# Editing a minibinder against bacterial NrdI

The target is the bacterial protein NrdI.

Target sequence: MFVYYDSKTGNVQRFIDKLKKEKPEWNFIKITDNMEISEKGHLVTFTTNFGETPGTTEKFLENENNRKYIESVCSSGNMNWGTLFGKAADNIEEKYGIPVLMKFELSGTHVQVEYFINSIENK

Starting minibinder: QPPLRPMTEEVGKELMAIPEFRTVMFPKLRAFDADQDDSDEKLAAMKAEFRAFVKKHGMNVDVDTFFEI

All structures and binding outcomes here are model predictions, not experimental measurements.

## A34R

When A34R is introduced into the starting design, predicted binding improves. Ala34, in the binder's second helix, has no steady contact with the target. The longer, positively charged arginine forms a salt bridge with target Glu58, which probably explains the gain. This mutant becomes the reference, the best design so far, on which further edits are made.

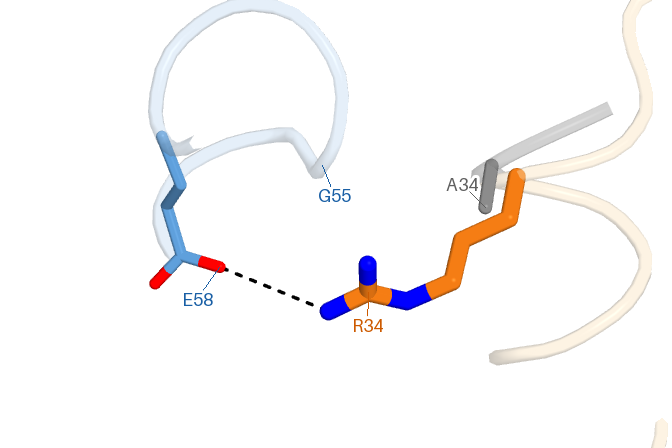
A34R near target Gly55 and Glu58, with the old side chain gray, the new one orange and target residues blue. Throughout, dashed lines are the polar contacts of just the one model drawn; only those that persist from model to model count as bonds in the text.

## E9L

E9L is predicted to impair binding. Glu9, in the first helix, hydrogen-bonds to target Asn80 and Thr83 and rests against Trp81 and Leu84. Leucine keeps only the Leu84 contact, apparently too little in this setting to repay the lost bonds. The edit is set aside.

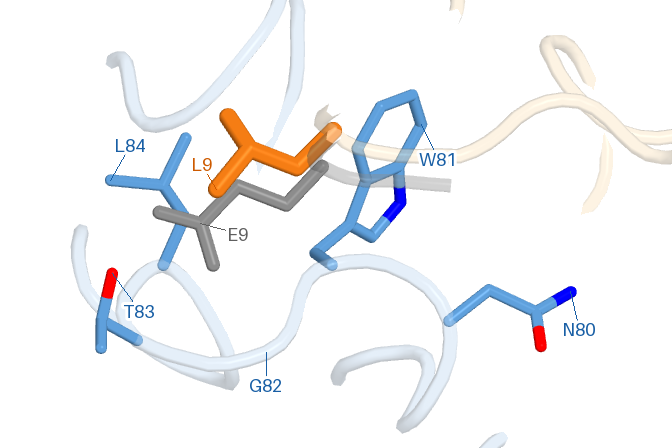
E9L beside target Asn80, Trp81, Thr83 and Leu84.

## I69A

With I69A, computed affinity falls, and the reference stands. The binder's terminal Ile69 lies against target Lys8, Thr9 and Phe46, while its backbone hydrogen-bonds along Thr9 to Asn11. The mutant cannot be placed reliably on the target, suggesting that a methyl group is too small to seat this end of the chain.

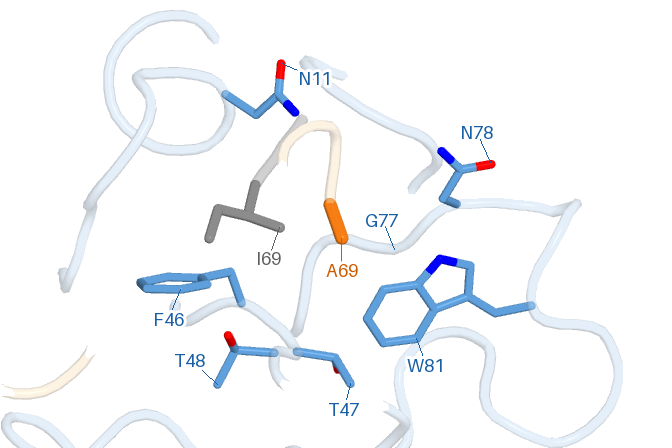
I69A among target Asn11, Phe46, Thr47 and Thr48.

## L29I

When L29I enters the reference, modelled binding declines. Leucine and isoleucine at this second-helix position both merely graze target Asn49, so the contacts do not explain the loss. Isoleucine branches closer to the backbone and may suit the helix less well. Leu29 stays.

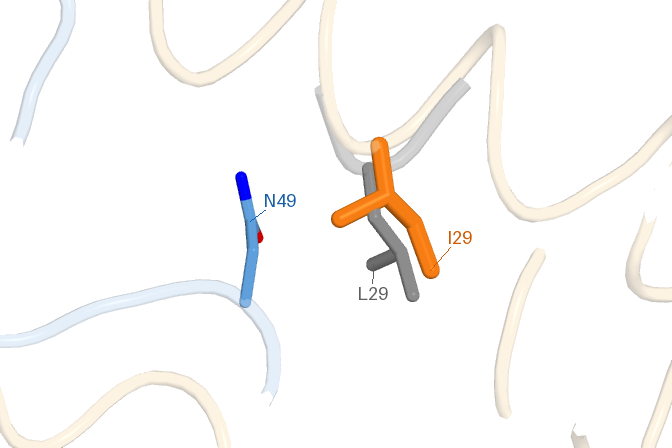
L29I next to target Asn49.

## F67L

F67L is expected to weaken binding. Phe67, in the fourth helix, hydrogen-bonds to target Thr9 through its backbone. Leucine could in principle do the same, yet the mutant's position on the target becomes uncertain. The ring may help hold that backbone in place, and it is retained.

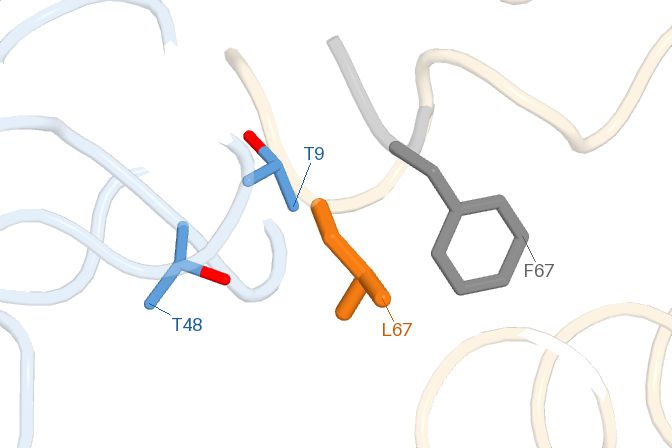
F67L near target Thr9 and Thr48.

## F67Y

With F67Y, predicted affinity decreases. Tyrosine keeps the ring and adds a hydroxyl, but the model finds no dependable arrangement in which to assess the bond to target Thr9. Together with the leucine result, this suggests a need for phenylalanine's particular size and nonpolar character. The reference is unchanged.

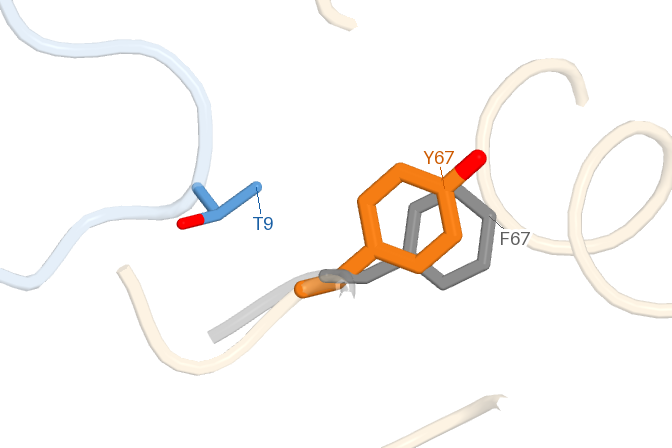
F67Y beside target Thr9.

## L15Q

When L15Q is made, computed binding declines sharply. Leu15, in the first helix, only brushes target Phe50, yet glutamine leaves the complex poorly defined. So light a contact hardly explains the loss. A polar amide may instead disturb the binder's own hydrophobic packing. The edit is dropped.

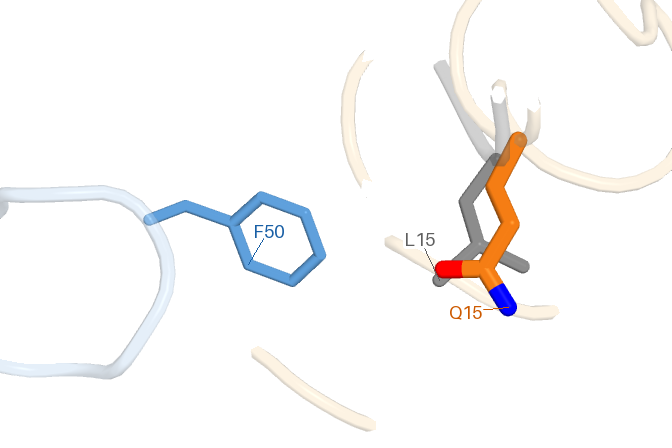
L15Q near target Phe50.

## D33F

D33F appears in the model to impair binding. The binder's Asp33, in the second helix, hydrogen-bonds to the backbone of target Gly55. Phenylalanine cannot accept that bond and adds considerable bulk, either of which might explain why no clear binding mode emerges. Aspartate is kept.

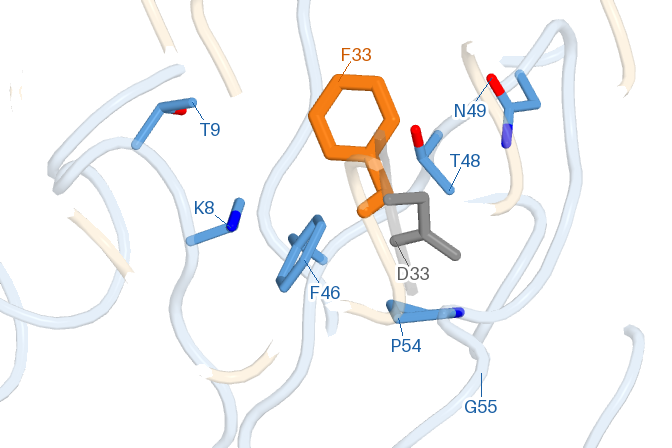
D33F amid target Phe46, Thr48, Asn49 and Gly55.

## F26Y/F32M/F67W

With F26Y/F32M/F67W, expected affinity drops steeply, and the mutant is discarded. In the reference, second-helix Phe26 lies against target Asn49 and Phe50. Phe32, in the same helix, contacts target Lys8 and bonds to it through the backbone, and Phe67 bonds to Thr9. The mutant has no trustworthy placement. Tryptophan at 67 fits the pattern of unfavorable replacements there, but its share of the loss is unknown.

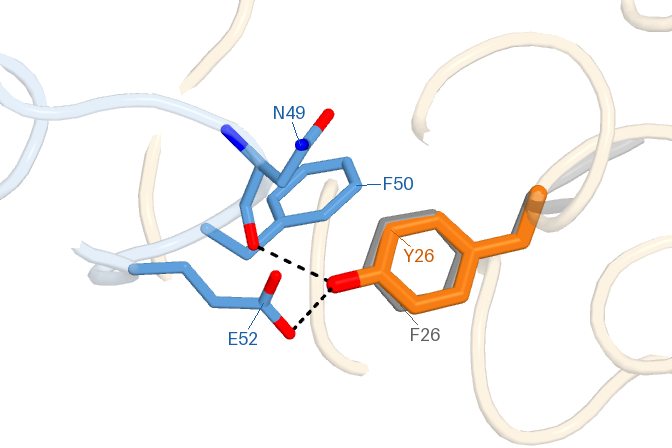
F26Y beside target Asn49, Phe50 and Glu52.

## T8S/D38W/F66Q

When T8S/D38W/F66Q is introduced, predicted binding weakens. The binder's loop residue Thr8 touches target Asn80, loop residue Asp38 forms salt bridges with target Lys8 and Lys30, and fourth-helix Phe66 nestles against target Asn49, Phe50 and Trp81. The mutant docks ambiguously. Losing either the charge or the aromatic contact could be responsible, and none of the edits is kept.

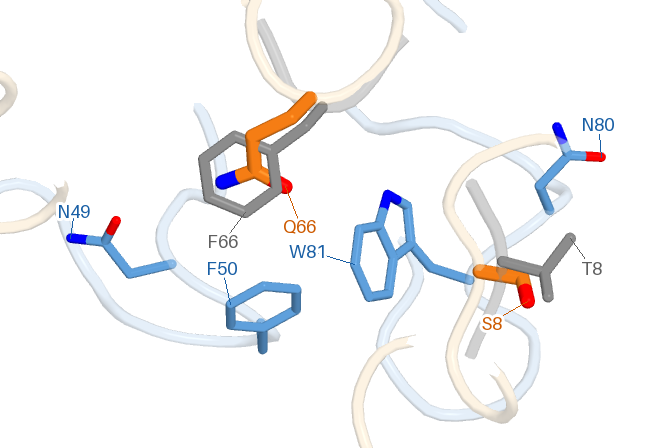
F66Q and T8S near target Asn49, Phe50, Asn80 and Trp81.

## D33T/T65S/I69N

D33T/T65S/I69N is computed to impair binding. Thr33 hydrogen-bonds to target Asn49 in place of aspartate's bond to Gly55. Ser65, in the fourth helix, loses threonine's faint touch on target Asn78. Asn69 keeps backbone bonds to target Thr9 and Gly10 and the contact with Phe46, but loses the Asn11 bond and the packing against Lys8 and Thr9. No single edit can be blamed, and the reference stands.

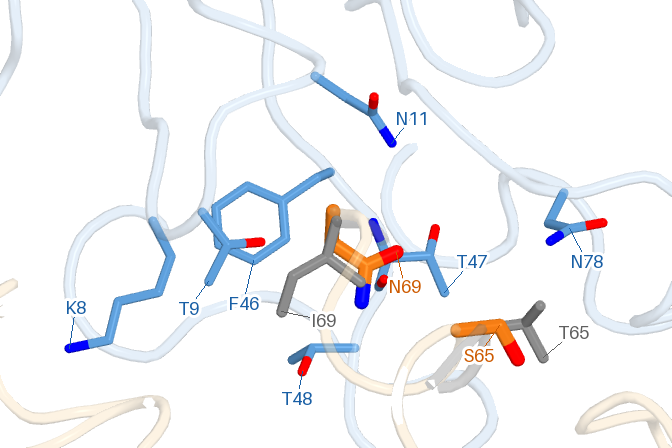
I69N and T65S near target Thr9, Asn11, Phe46 and Asn78.

## R30N

With R30N, modelled affinity decreases. Arg30, in the second helix, forms a salt bridge with target Glu52. Asparagine is shorter and neutral, and the mutant's orientation becomes doubtful, plausibly because that charge pair is gone. Arginine remains.

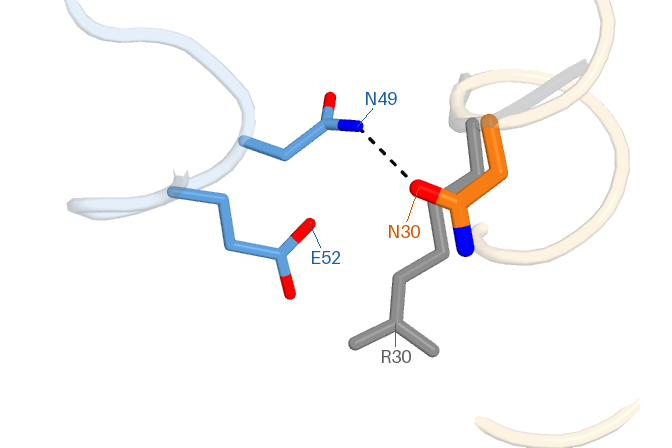
R30N near target Asn49 and Glu52.

## P6N/L15Q/D35N

When P6N/L15Q/D35N is introduced, predicted binding deteriorates greatly, and the edits are dropped. The binder's loop residue Pro6 skims target Asn80, Leu15 skims Phe50, and loop residue Asp35 bonds to target Lys8 through its backbone. The model settles on no convincing complex. L15Q alone carries a large penalty, so this mutant says little about the other edits.

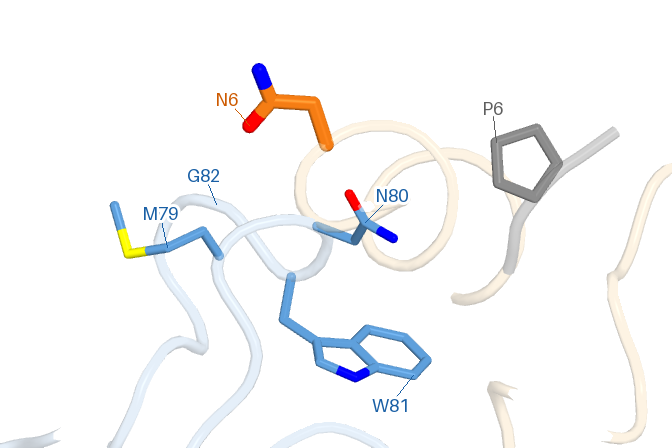
P6N near target Asn80 and Trp81, with the mutant laid onto the reference's pose.

## F26L

F26L is predicted to improve binding, and this mutant becomes the reference. The smaller leucine keeps the contact with target Asn49 and gives up Phe50. Elsewhere, binder Asp33 gains a hydrogen bond to Asn49, Arg34 a salt bridge with the target's Asp33, and Asp37 a backbone bond to target Lys8. Binder Met7, Phe21 and Ile69 lose packing against target Trp81, Phe50 and Lys8, respectively. Removing the ring may let the second helix settle into better polar contacts.

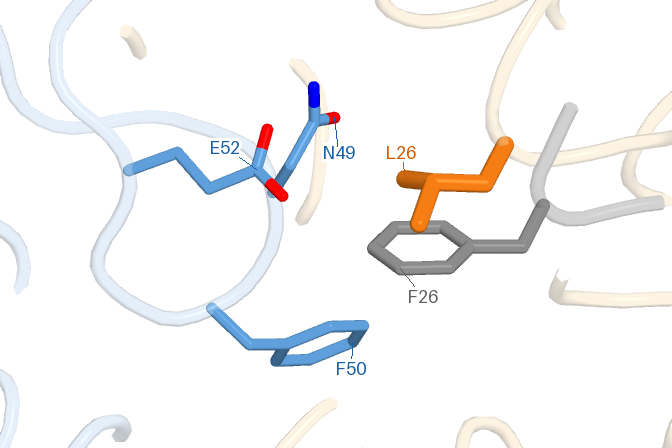
F26L beside target Asn49, Phe50 and Glu52.

## L29A/D37L/D38E

With L29A/D37L/D38E, computed affinity falls heavily, and the reference stands. Leu29 lightly touches target Asn49, while the binder's acidic loop engages target Lys8 through the Asp37 backbone, and Lys8 and Lys30 through the Asp38 carboxylate. The mutant cannot be positioned with confidence. Glutamate preserves the charge at 38, so its extra length, the loss of Asp37 or the shortening of Leu29 could each contribute.

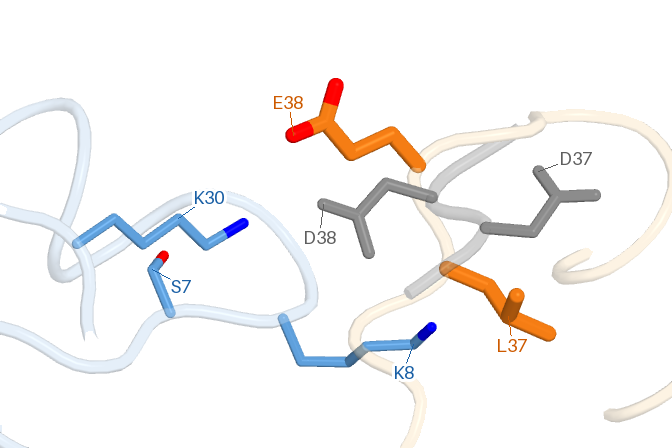
D38E and D37L near target Ser7, Lys8 and Lys30, with the mutant laid onto the reference's pose.

## E9L/F21Y/I69N

When E9L/F21Y/I69N is introduced, predicted binding improves, making this the reference. Leu9 gives up glutamate's hydrogen bonds but now lies against target Phe50, Trp81 and Leu84, a hydrophobic group well suited to it. Tyr21, in the second helix, grazes Phe50 as phenylalanine does. Asn69 stays against target Phe46 and hydrogen-bonds to Thr9, the Thr47 backbone and Ser76, though the bond to Asn11 goes. Binder Met7 gains a backbone bond to Trp81, Phe67 gains packing against Thr9, and Glu68 loses its backbone bond to Asn11.

Earlier, E9L is unfavorable alone and I69N belongs to an unfavorable combination. Their value may therefore depend on context, including Leu26, and no edit here can take sole credit.

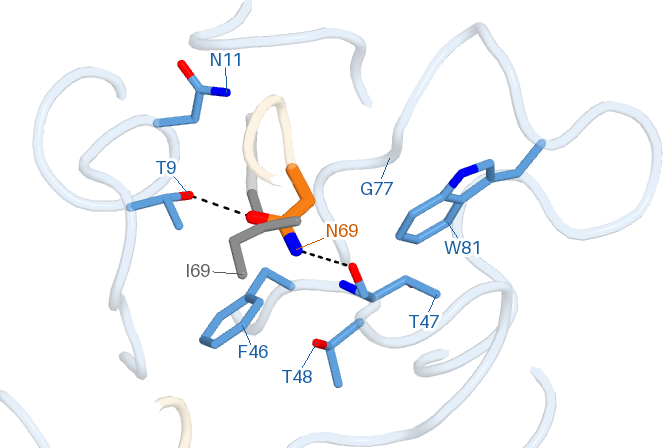
I69N among target Thr9, Asn11, Phe46 and Thr47.

## Q36H/T65S/E68L

Q36H/T65S/E68L is expected to strengthen binding, and all three edits are kept. Loop residue His36 rests on target Thr32 as glutamine does, and Ser65 preserves threonine's backbone bond to target Asn78. In the terminal loop, Glu68 makes only glancing contacts, whereas Leu68 sits against target Leu106. Binder Asp33 also gains contact with target Phe46. The leucine pairing is a plausible source of the gain, but is not tested alone.

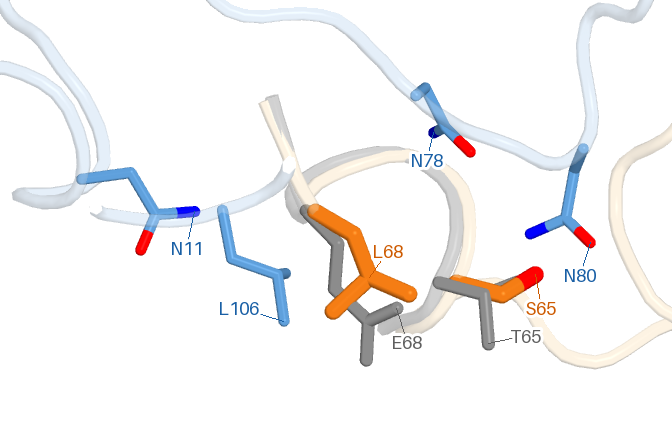
E68L and T65S near target Asn11, Asn78, Asn80 and Leu106.

## The final design

This last mutant is the best overall, with a confidently modelled interface and far better predicted binding than the start. It carries E9L/F21Y/F26L/A34R/Q36H/T65S/E68L/I69N.

Final sequence: QPPLRPMTLEVGKELMAIPEYRTVMLPKLRAFDRDHDDSDEKLAAMKAEFRAFVKKHGMNVDVDSFFLN

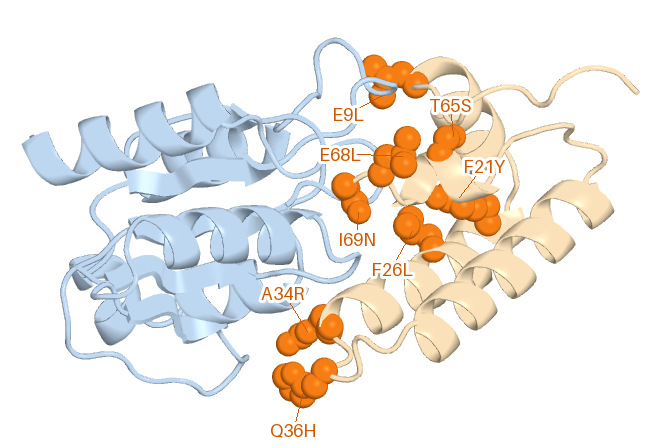
The final complex, with the target pale blue, the binder pale orange and side chains that differ from the start as orange spheres.

## What NrdI asks of a binder

The predictions favor nonpolar side chains around target Phe50, Trp81 and Leu84, supplied by binder Met7, Leu9, Leu15 and Phe66, although Leu9 appears useful only in context. Leucine is preferred to phenylalanine at binder position 26, and the best design also sets Leu68 against target Leu106.

They favor complementary charges: binder Arg30 opposite target Glu52, Arg34 within reach of target Asp33 or Glu58, and Asp38 facing target Lys8 and Lys30. Target Lys8 also bonds to the backbone of binder residues 32, 35 and 37. Near target Thr9 and Phe46, the favored arrangement has phenylalanine at binder position 67, aspartate at 33, and a residue at 69 large enough to reach Phe46, with asparagine adding hydrogen bonds.

The predictions argue against replacing binder Phe67, against glutamine at 15, and against isoleucine at 29, asparagine at 30, phenylalanine at 33 or alanine at 69. Even a residue that scarcely meets the target can be costly to change.